How does a small protein hold on to a surface made largely of leucine, methionine, alanine and proline? Such side chains offer no hydrogen bonds, so a binder has to match their shape and find polar partners in exposed backbone and the occasional polar residue. That is the problem posed by this site on a glutathione transferase from Triticinae, the wheat subtribe.

The target sequence: MAPVKLYGATLSWNVTRCVAALEEAGVEYELVPINFGTGEHKGPDHLARNPFGQVPALQDGDLYVFESRAICKYACRKSKPELLKEGDIKESAMVDVWLEVEAHQYTAALSPILFECLIHPMLGGATDQTVIDANLVKIKNVLAVYEAHLSKSKYLAGDFLSLADLNHVSVTLCLAATPYASLFDAYPHVKAWWTDLLARPSVQKVAALMKP

The starting design, a 93-residue helical minibinder: SEEDDEEKAESMALQLNFMIQFVEEFLESGGDNDDPDDDDITEKQLEYLEGKLAEFREAVDELGLSDEEREELEEYIERLEELAEKLRERLRR

Predicted complex (target, then binder):
């Protein structure tokens, strides 16, 4: 009956991506802090959990899972498999499509902006506006695709909530802490989709982790 | 508008939270300040933090915030100012 352990830090949007999935799936979990400042993530104990020395890592008894999106799928399969639609080949194919789109289009464009705004200056570096500007072009192109699609679909994979929607939560919450918090204002169906997700108790719990 | 000011207050609270947690972890990682590269990072961090704190203080004065929003932001600002002073003390050692 021990809860699963999620190793990481709430500063990492990869960790809070997993929290959104764990909360929505109803998995009992314990967040176990990993201190980046001391290099704990590269220490031998954590390298045994994640061989790349990154967070998050999940432990469920003798099972270790790393890669935040694999952890999210594990949470769904453990307690709420309908978030993956694995009983329906066509619906699960659409969930898989939008899981890949989230990772390789949405977050790939957004996370460099988040890094330059929130992390890079705190590491003693200078914000690189050329990186931000290039990725603003990319994310706006992605959002135009989302806008057209969400005008015809309630959620990304269909008229049902899925993990594909939830995997957007953490990075989108972080966007609110940047000068680009109003990015969705130009995309009314994207904004409505985000507002719907934000109202969920699971998402509110993730947002609370970002405001002590 | 009121909605814009509320969104800006929320954004500021999130920014402050990121900075507070980052500095708290950095201070724990520094141990007893044995690494000279940490002094260079600390100086750059202080410069950035001082600029942001001035920016936040000005925004709190300019935005039409509720008493609750103002109090919350002022608590975060005061916490970050405390942490910045701890970073400054580390440099003096």
């Amino acid at each position: 009956m021990a809860p699963v352990k999620l190793y990481g830090a709430t500063l990492s949007w990869n960790v809070t991506r997993c929290v959104a999935a764990l909360e929505e799936a109803g998995v009992e979990y314990e967040l176990v802090p990993i201190n980046f400042g001391t290099g704990e993530h590269k220490g031998p104990d954590h390298l045994a959990r994640n061989p790349f020395g990154q967070v998050p890592a999940l432990q469920d008894g003798d099972l270790y899972v790393f890669e935040s999106r694999a952890i999210c799928k594990y949470a769904c399969r453990k307690s709420k498999p309908e978030l993956l639609k694995e009983g329906d080949i066509k619906e699960s194919a659409m969930v898989d499509v939008w899981l890949e789109v989230e990772a390789h289009q949405y977050t790939a464009a957004l996370s460099p902006i988040l890094f330059e705004c929130l992390i890079h200056p705190m590491l003693g570096g200078a914000t690189d506006q050329t990186v931000i500007d290039a990725n603003l072009v990319k994310i706006k192109n992605v959002l135009a695709v989302y806008e057209a699609h969400l005008s015809k679909s309630k959620y990304l994979a269909g008229d049902f909530l899925s993990l594909a929607d939830l995997n957007h939560v953490s990075v989108t919450l972080c966007l609110a802490a940047t000068p680009y918090a109003s990015l969705f204002d130009a995309y009314p169906h994207v904004k409505a989709w985000w507002t719907d997700l934000l109202a969920r108790p699971s998402v509110q719990k993730v947002a609370a982790l970002m405001k002590p | 508008s009121e909605e814009d000011d509320e969104e800006k207050a929320e954004s500021m609270a999130l920014q402050l939270n990121f900075m507070i947690q980052f500095v708290e972890e950095f201070l724990e990682s520094g141990g007893d300040n044995d690494d000279p590269d940490d002094d260079d990072i600390t100086e750059k961090q202080l410069e950035y933090l001082e600029g942001k704190l001035a920016e936040f203080r000005e925004a709190v004065d300019e935005l039409g915030l509720s008493d609750e929003e103002r109090e919350e932001l002022e608590e975060y600002i005061e916490r970050l100012e405390e942490l910045a002073e701890k970073l400054r003390e580390r440099l003096r050692r």

Every structure and binding effect here comes from computation, with nothing measured. The binder's first helix runs along the site, its second meets the target around M122, and its third reaches the target's terminal P212. Each mutant is built on the best design so far, the incumbent, and compared with it.

We begin with S to K at position 11, where the binder's serine hydrogen-bonds to the backbone of target A176. Should the binder carry this lysine, its predicted affinity falls sharply. No reliable bound arrangement emerges. A long, charged side chain probably cannot fit where a small hydroxyl meets the backbone.

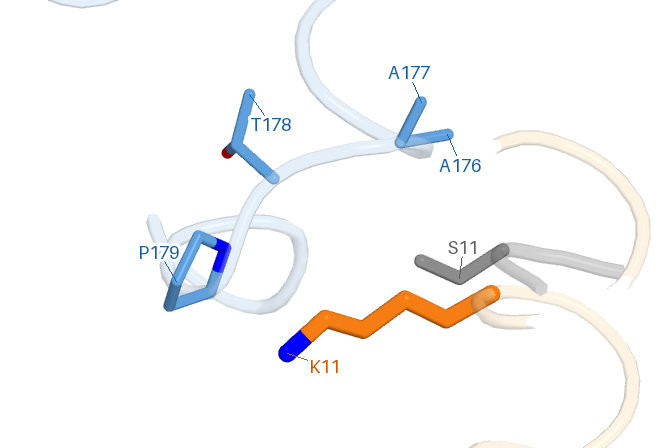
S to K at position 11 beside target A176 and A177, with the old side chain gray, the new one orange and target residues blue. Only one of the repeated predictions is pictured each time, with dashes for its possible hydrogen bonds; the text follows the consensus of the predictions, so the two can differ.

Next is Q to R at position 45, in the second helix, where glutamine hydrogen-bonds to the backbone of target M122. The short version: likely no change in binding. Arginine keeps that bond and also rests against M122, so either long hydrogen-bond donor seems to serve. The incumbent keeps its glutamine.

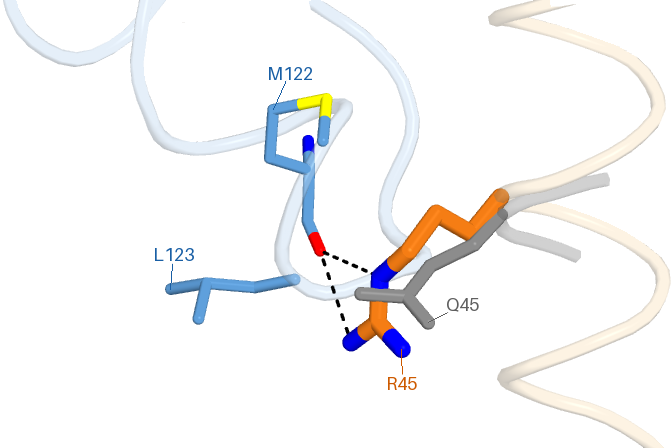
Q to R at position 45, with target M122 and L123.

Nearby, I to Y at position 41 replaces an isoleucine that only grazes target L123. Should this mutation be made, recognition of the target is expected to deteriorate. The tyrosine does settle against L123, so the contacts alone do not explain the loss.

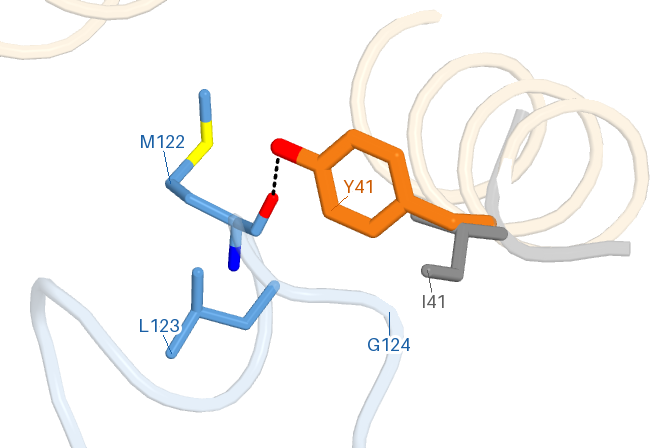
I to Y at position 41, with target M122, L123 and G124.

F to M at position 18 changes a first-helix phenylalanine nestled among target L11, L118 and C174. Introduced into the binder, methionine gives a computed affinity that is roughly conserved. It keeps L11 and L118 but misses C174, and binder Q21 stops packing against target L11. A flexible hydrophobe apparently suffices in this background, but the phenylalanine stays.

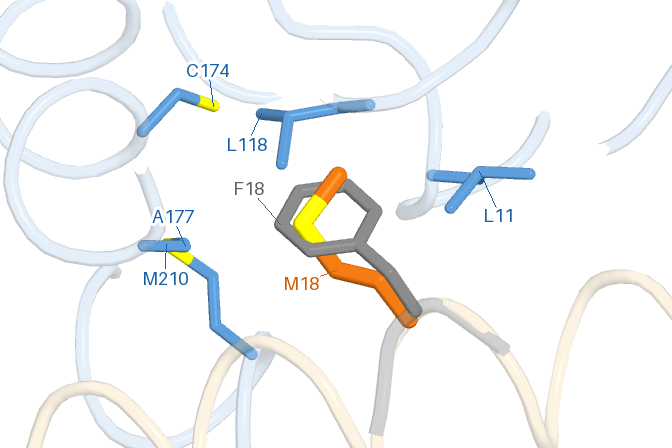
F to M at position 18, with target L11, L118 and C174.

E to S at position 25 alters a glutamate that brushes target A9, L11, F36 and G37. When serine is introduced, the modelled complex is tighter, and this mutant becomes the incumbent. The serine hydrogen-bonds to target N35 and the backbone of G37. Elsewhere, binder I20 gains contact with target P212, while Q21 loses its packing on target L11. A short hydroxyl plausibly suits this spot better than a long carboxylate with no partner.

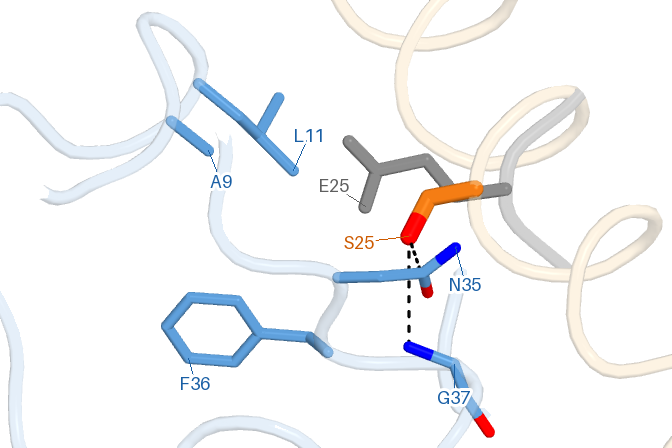
E to S at position 25, with target N35, F36 and G37.

With S25 in place, we try L to Y at position 14, where leucine lies against target A176, A177 and M210. Versus the incumbent, this variant is predicted to be the weaker binder. Tyrosine keeps those neighbors and adds target K211, but binder F18 shifts from target C174 to I119, I20 leaves target P212, and S25 loses its bond to target N35. The larger ring may nudge the whole helix out of position.

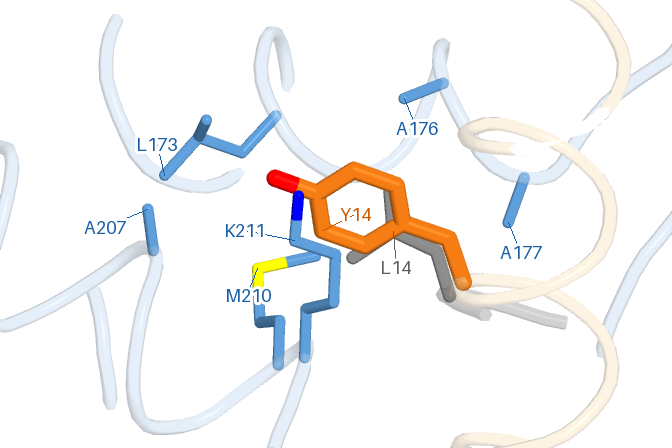
L to Y at position 14, with target A176, A177, M210 and K211.

Q to G at position 15 removes a side chain that rests on target A177. With glycine here, predicted affinity drops steeply, and the complex cannot be modelled with confidence. Losing that packing may matter, as may glycine's tendency to loosen a helix.

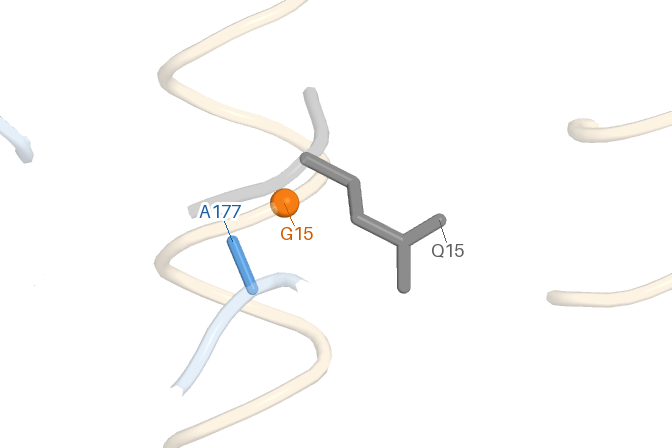
Q to G at position 15, with target A177.

F to W at position 22 enlarges a ring that spans target L11, M122 and L123. In short, binding is predicted to be worse. Tryptophan gains a hydrogen bond to the M122 backbone but gives up L11, and binder M19 loses M122, although Q21 regains target L11. The new bond apparently does not repay the disturbed packing.

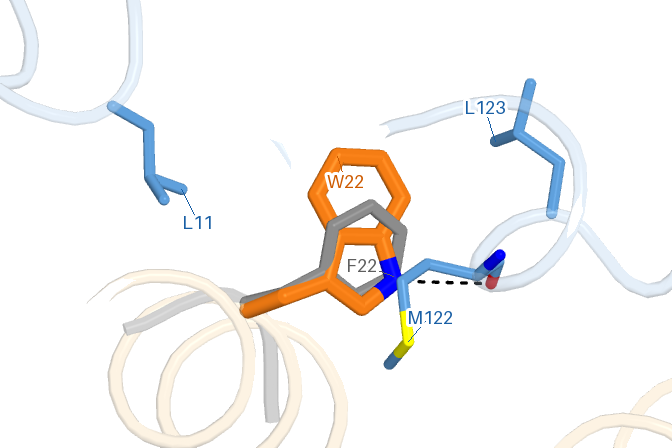
F to W at position 22, with target L11, M122 and L123.

F to M at position 18 now returns in the S25 background, where the phenylalanine touches target A177 and M210 as well as L11, L118 and C174. Should the swap be made here, recognition is expected to suffer. Methionine reaches only L11 and L118, and binder I20 and Y76 both lose target P212. The ring now seems to be doing more work, which would explain why a once neutral mutation carries a cost.

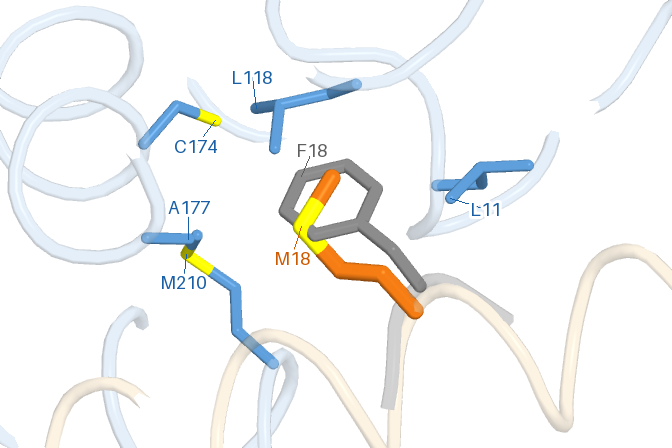
F to M at position 18, with target L11, L118, C174, A177 and M210.

N to D at position 17 changes an asparagine that hydrogen-bonds to the backbone of target M210 and lies along M210, K211 and P212. Aspartate gives a computed affinity that is severely compromised, with no dependable bound structure. It cannot donate a hydrogen bond, and it probably presses a negative charge against backbone carbonyls near the end of the target chain.

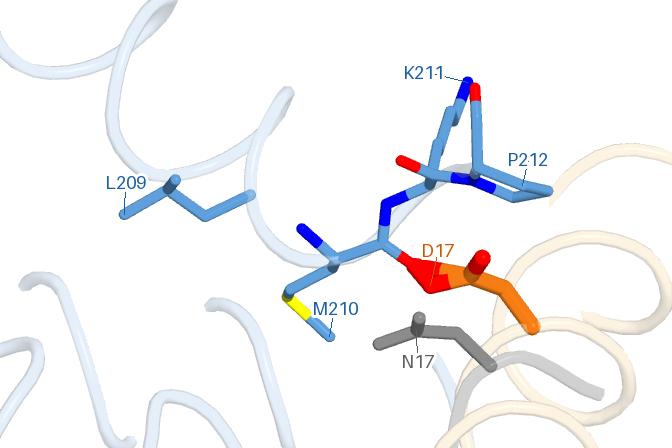
N to D at position 17, with target M210, K211 and P212.

L to D at position 14 revisits the leucine on target A176, A177 and M210. When aspartate is introduced, the predicted complex is far weaker, and no convincing placement is found. Burying a charge on this nonpolar patch is likely costly. Taken with the tyrosine, this suggests a need for a medium-sized hydrophobe.

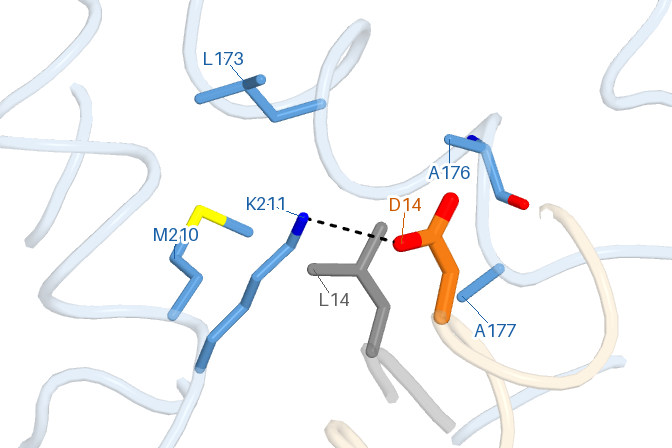
L to D at position 14, with target A176, A177 and M210.

Y to F at position 48 takes the hydroxyl off a second-helix ring lying on target P121 and M122. Against the incumbent, this variant is predicted to be much the weaker binder. Phenylalanine touches the same residues, so the contacts leave this large loss unexplained.

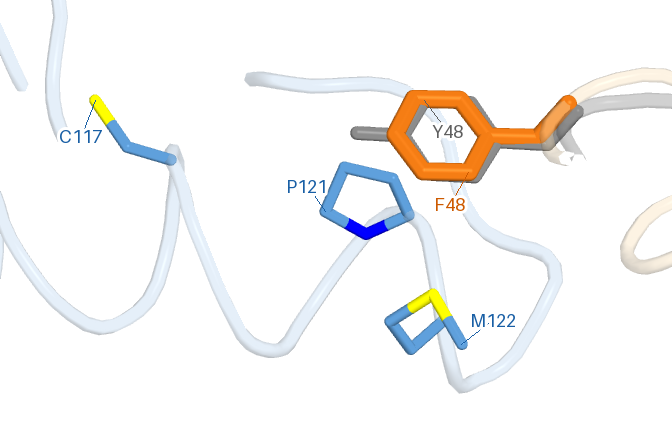
Y to F at position 48, with target P121 and M122.

N to V at position 17 puts a branched hydrophobe in place of the asparagine bonded to target M210. Should the binder carry it, its modelled affinity falls. Valine touches target K211 and P212 but loses M210. Amid other shifts, binder I20 leaves target P212 and Q21 loses its hydrogen bond to target T10. Valine may take up tight space without supplying a bond in return.

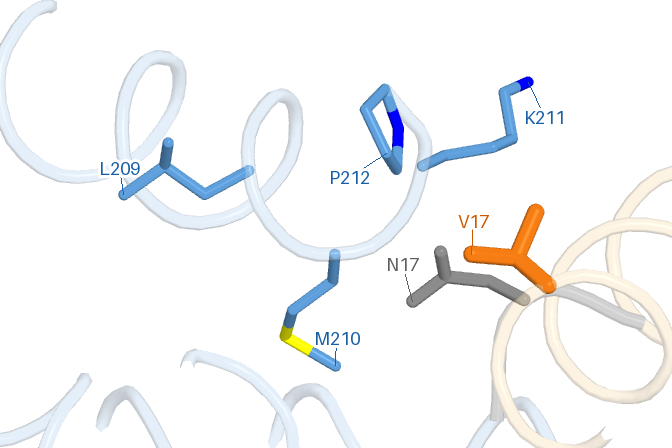
N to V at position 17, with target M210, K211 and P212.

S to H at position 29 changes a serine sitting against target G37. The short version: likely worse binding. Histidine still touches G37, but binder S25 loses its bond to target N35 and I20 loses target P212. The extra bulk may lever the helix away.

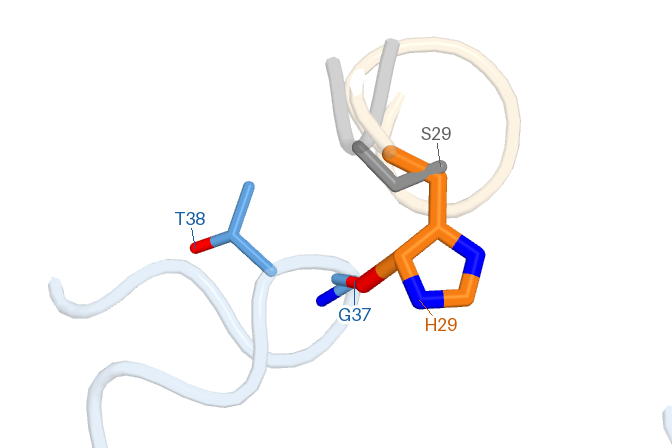
S to H at position 29, with target G37 and T38.

N to G at position 17 removes the side chain that bonds to target M210 and lies along K211 and P212. Should this mutation be made, recognition is predicted to improve, and the mutant becomes the incumbent. Glycine itself hardly meets the target, but binder A13 and L14 now reach target K211, and F18 reaches target I119. In exchange, L14 gives up target A177 and F18 gives up target C174. Space seems to be scarce here: asparagine partly pays for its bulk with a bond, aspartate and valine do not, and glycine may let the helix settle closer.

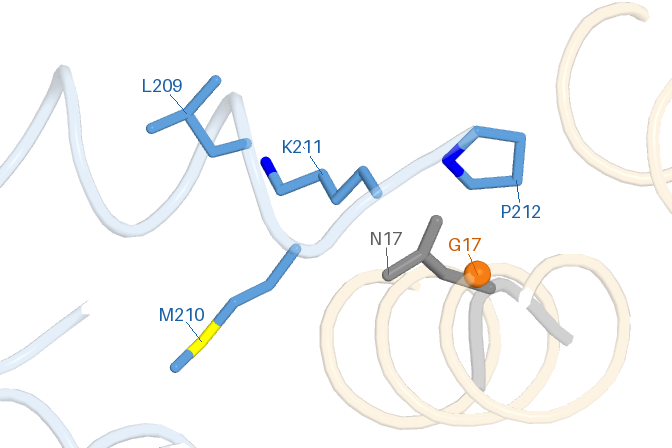
N to G at position 17, with target M210, K211 and P212.

The best design overall carries E to S at position 25 and N to G at position 17. It is predicted to bind far better than the start, with a confidently modelled interface. In it, binder S25 keeps only its bond to target G37, while Q21 bonds to target T10 and the backbones of target L11 and L209.

Its sequence: SEEDDEEKAESMALQLGFMIQFVESFLESGGDNDDPDDDDITEKQLEYLEGKLAEFREAVDELGLSDEEREELEEYIERLEELAEKLRERLRR

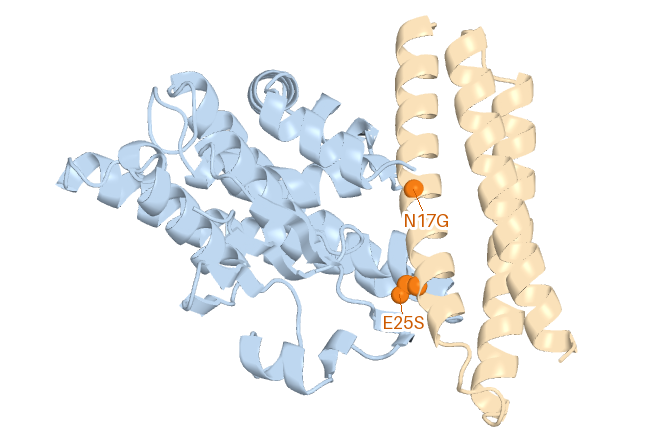
The whole final complex, with the target pale blue, the binder pale orange and the side chains that differ from the start as orange spheres.

So what does this target want? The predictions favor a nonpolar core along the binder's first helix: leucine at 14 against target M210, and phenylalanines at 18 and 22 against target L11, L118, I119, M122 and L123. They favor small residues where the chains appear to run close, with glycine at 17 and serines at 11, 25 and 29. Glutamine is preferred to glycine at 15. In the second helix, position 48 does best with tyrosine on target P121 and M122, while 45 accepts glutamine or arginine. Binder E10 pairs with target K211 and E28 bonds to target N35, though neither was varied.

The predictions argue against lysine at 11, aspartate at 14 or 17, valine at 17, methionine at 18 alongside S25, and phenylalanine at 48. They also disfavor bulkier rings at 14, 22, 29 and 41, even where those add a contact.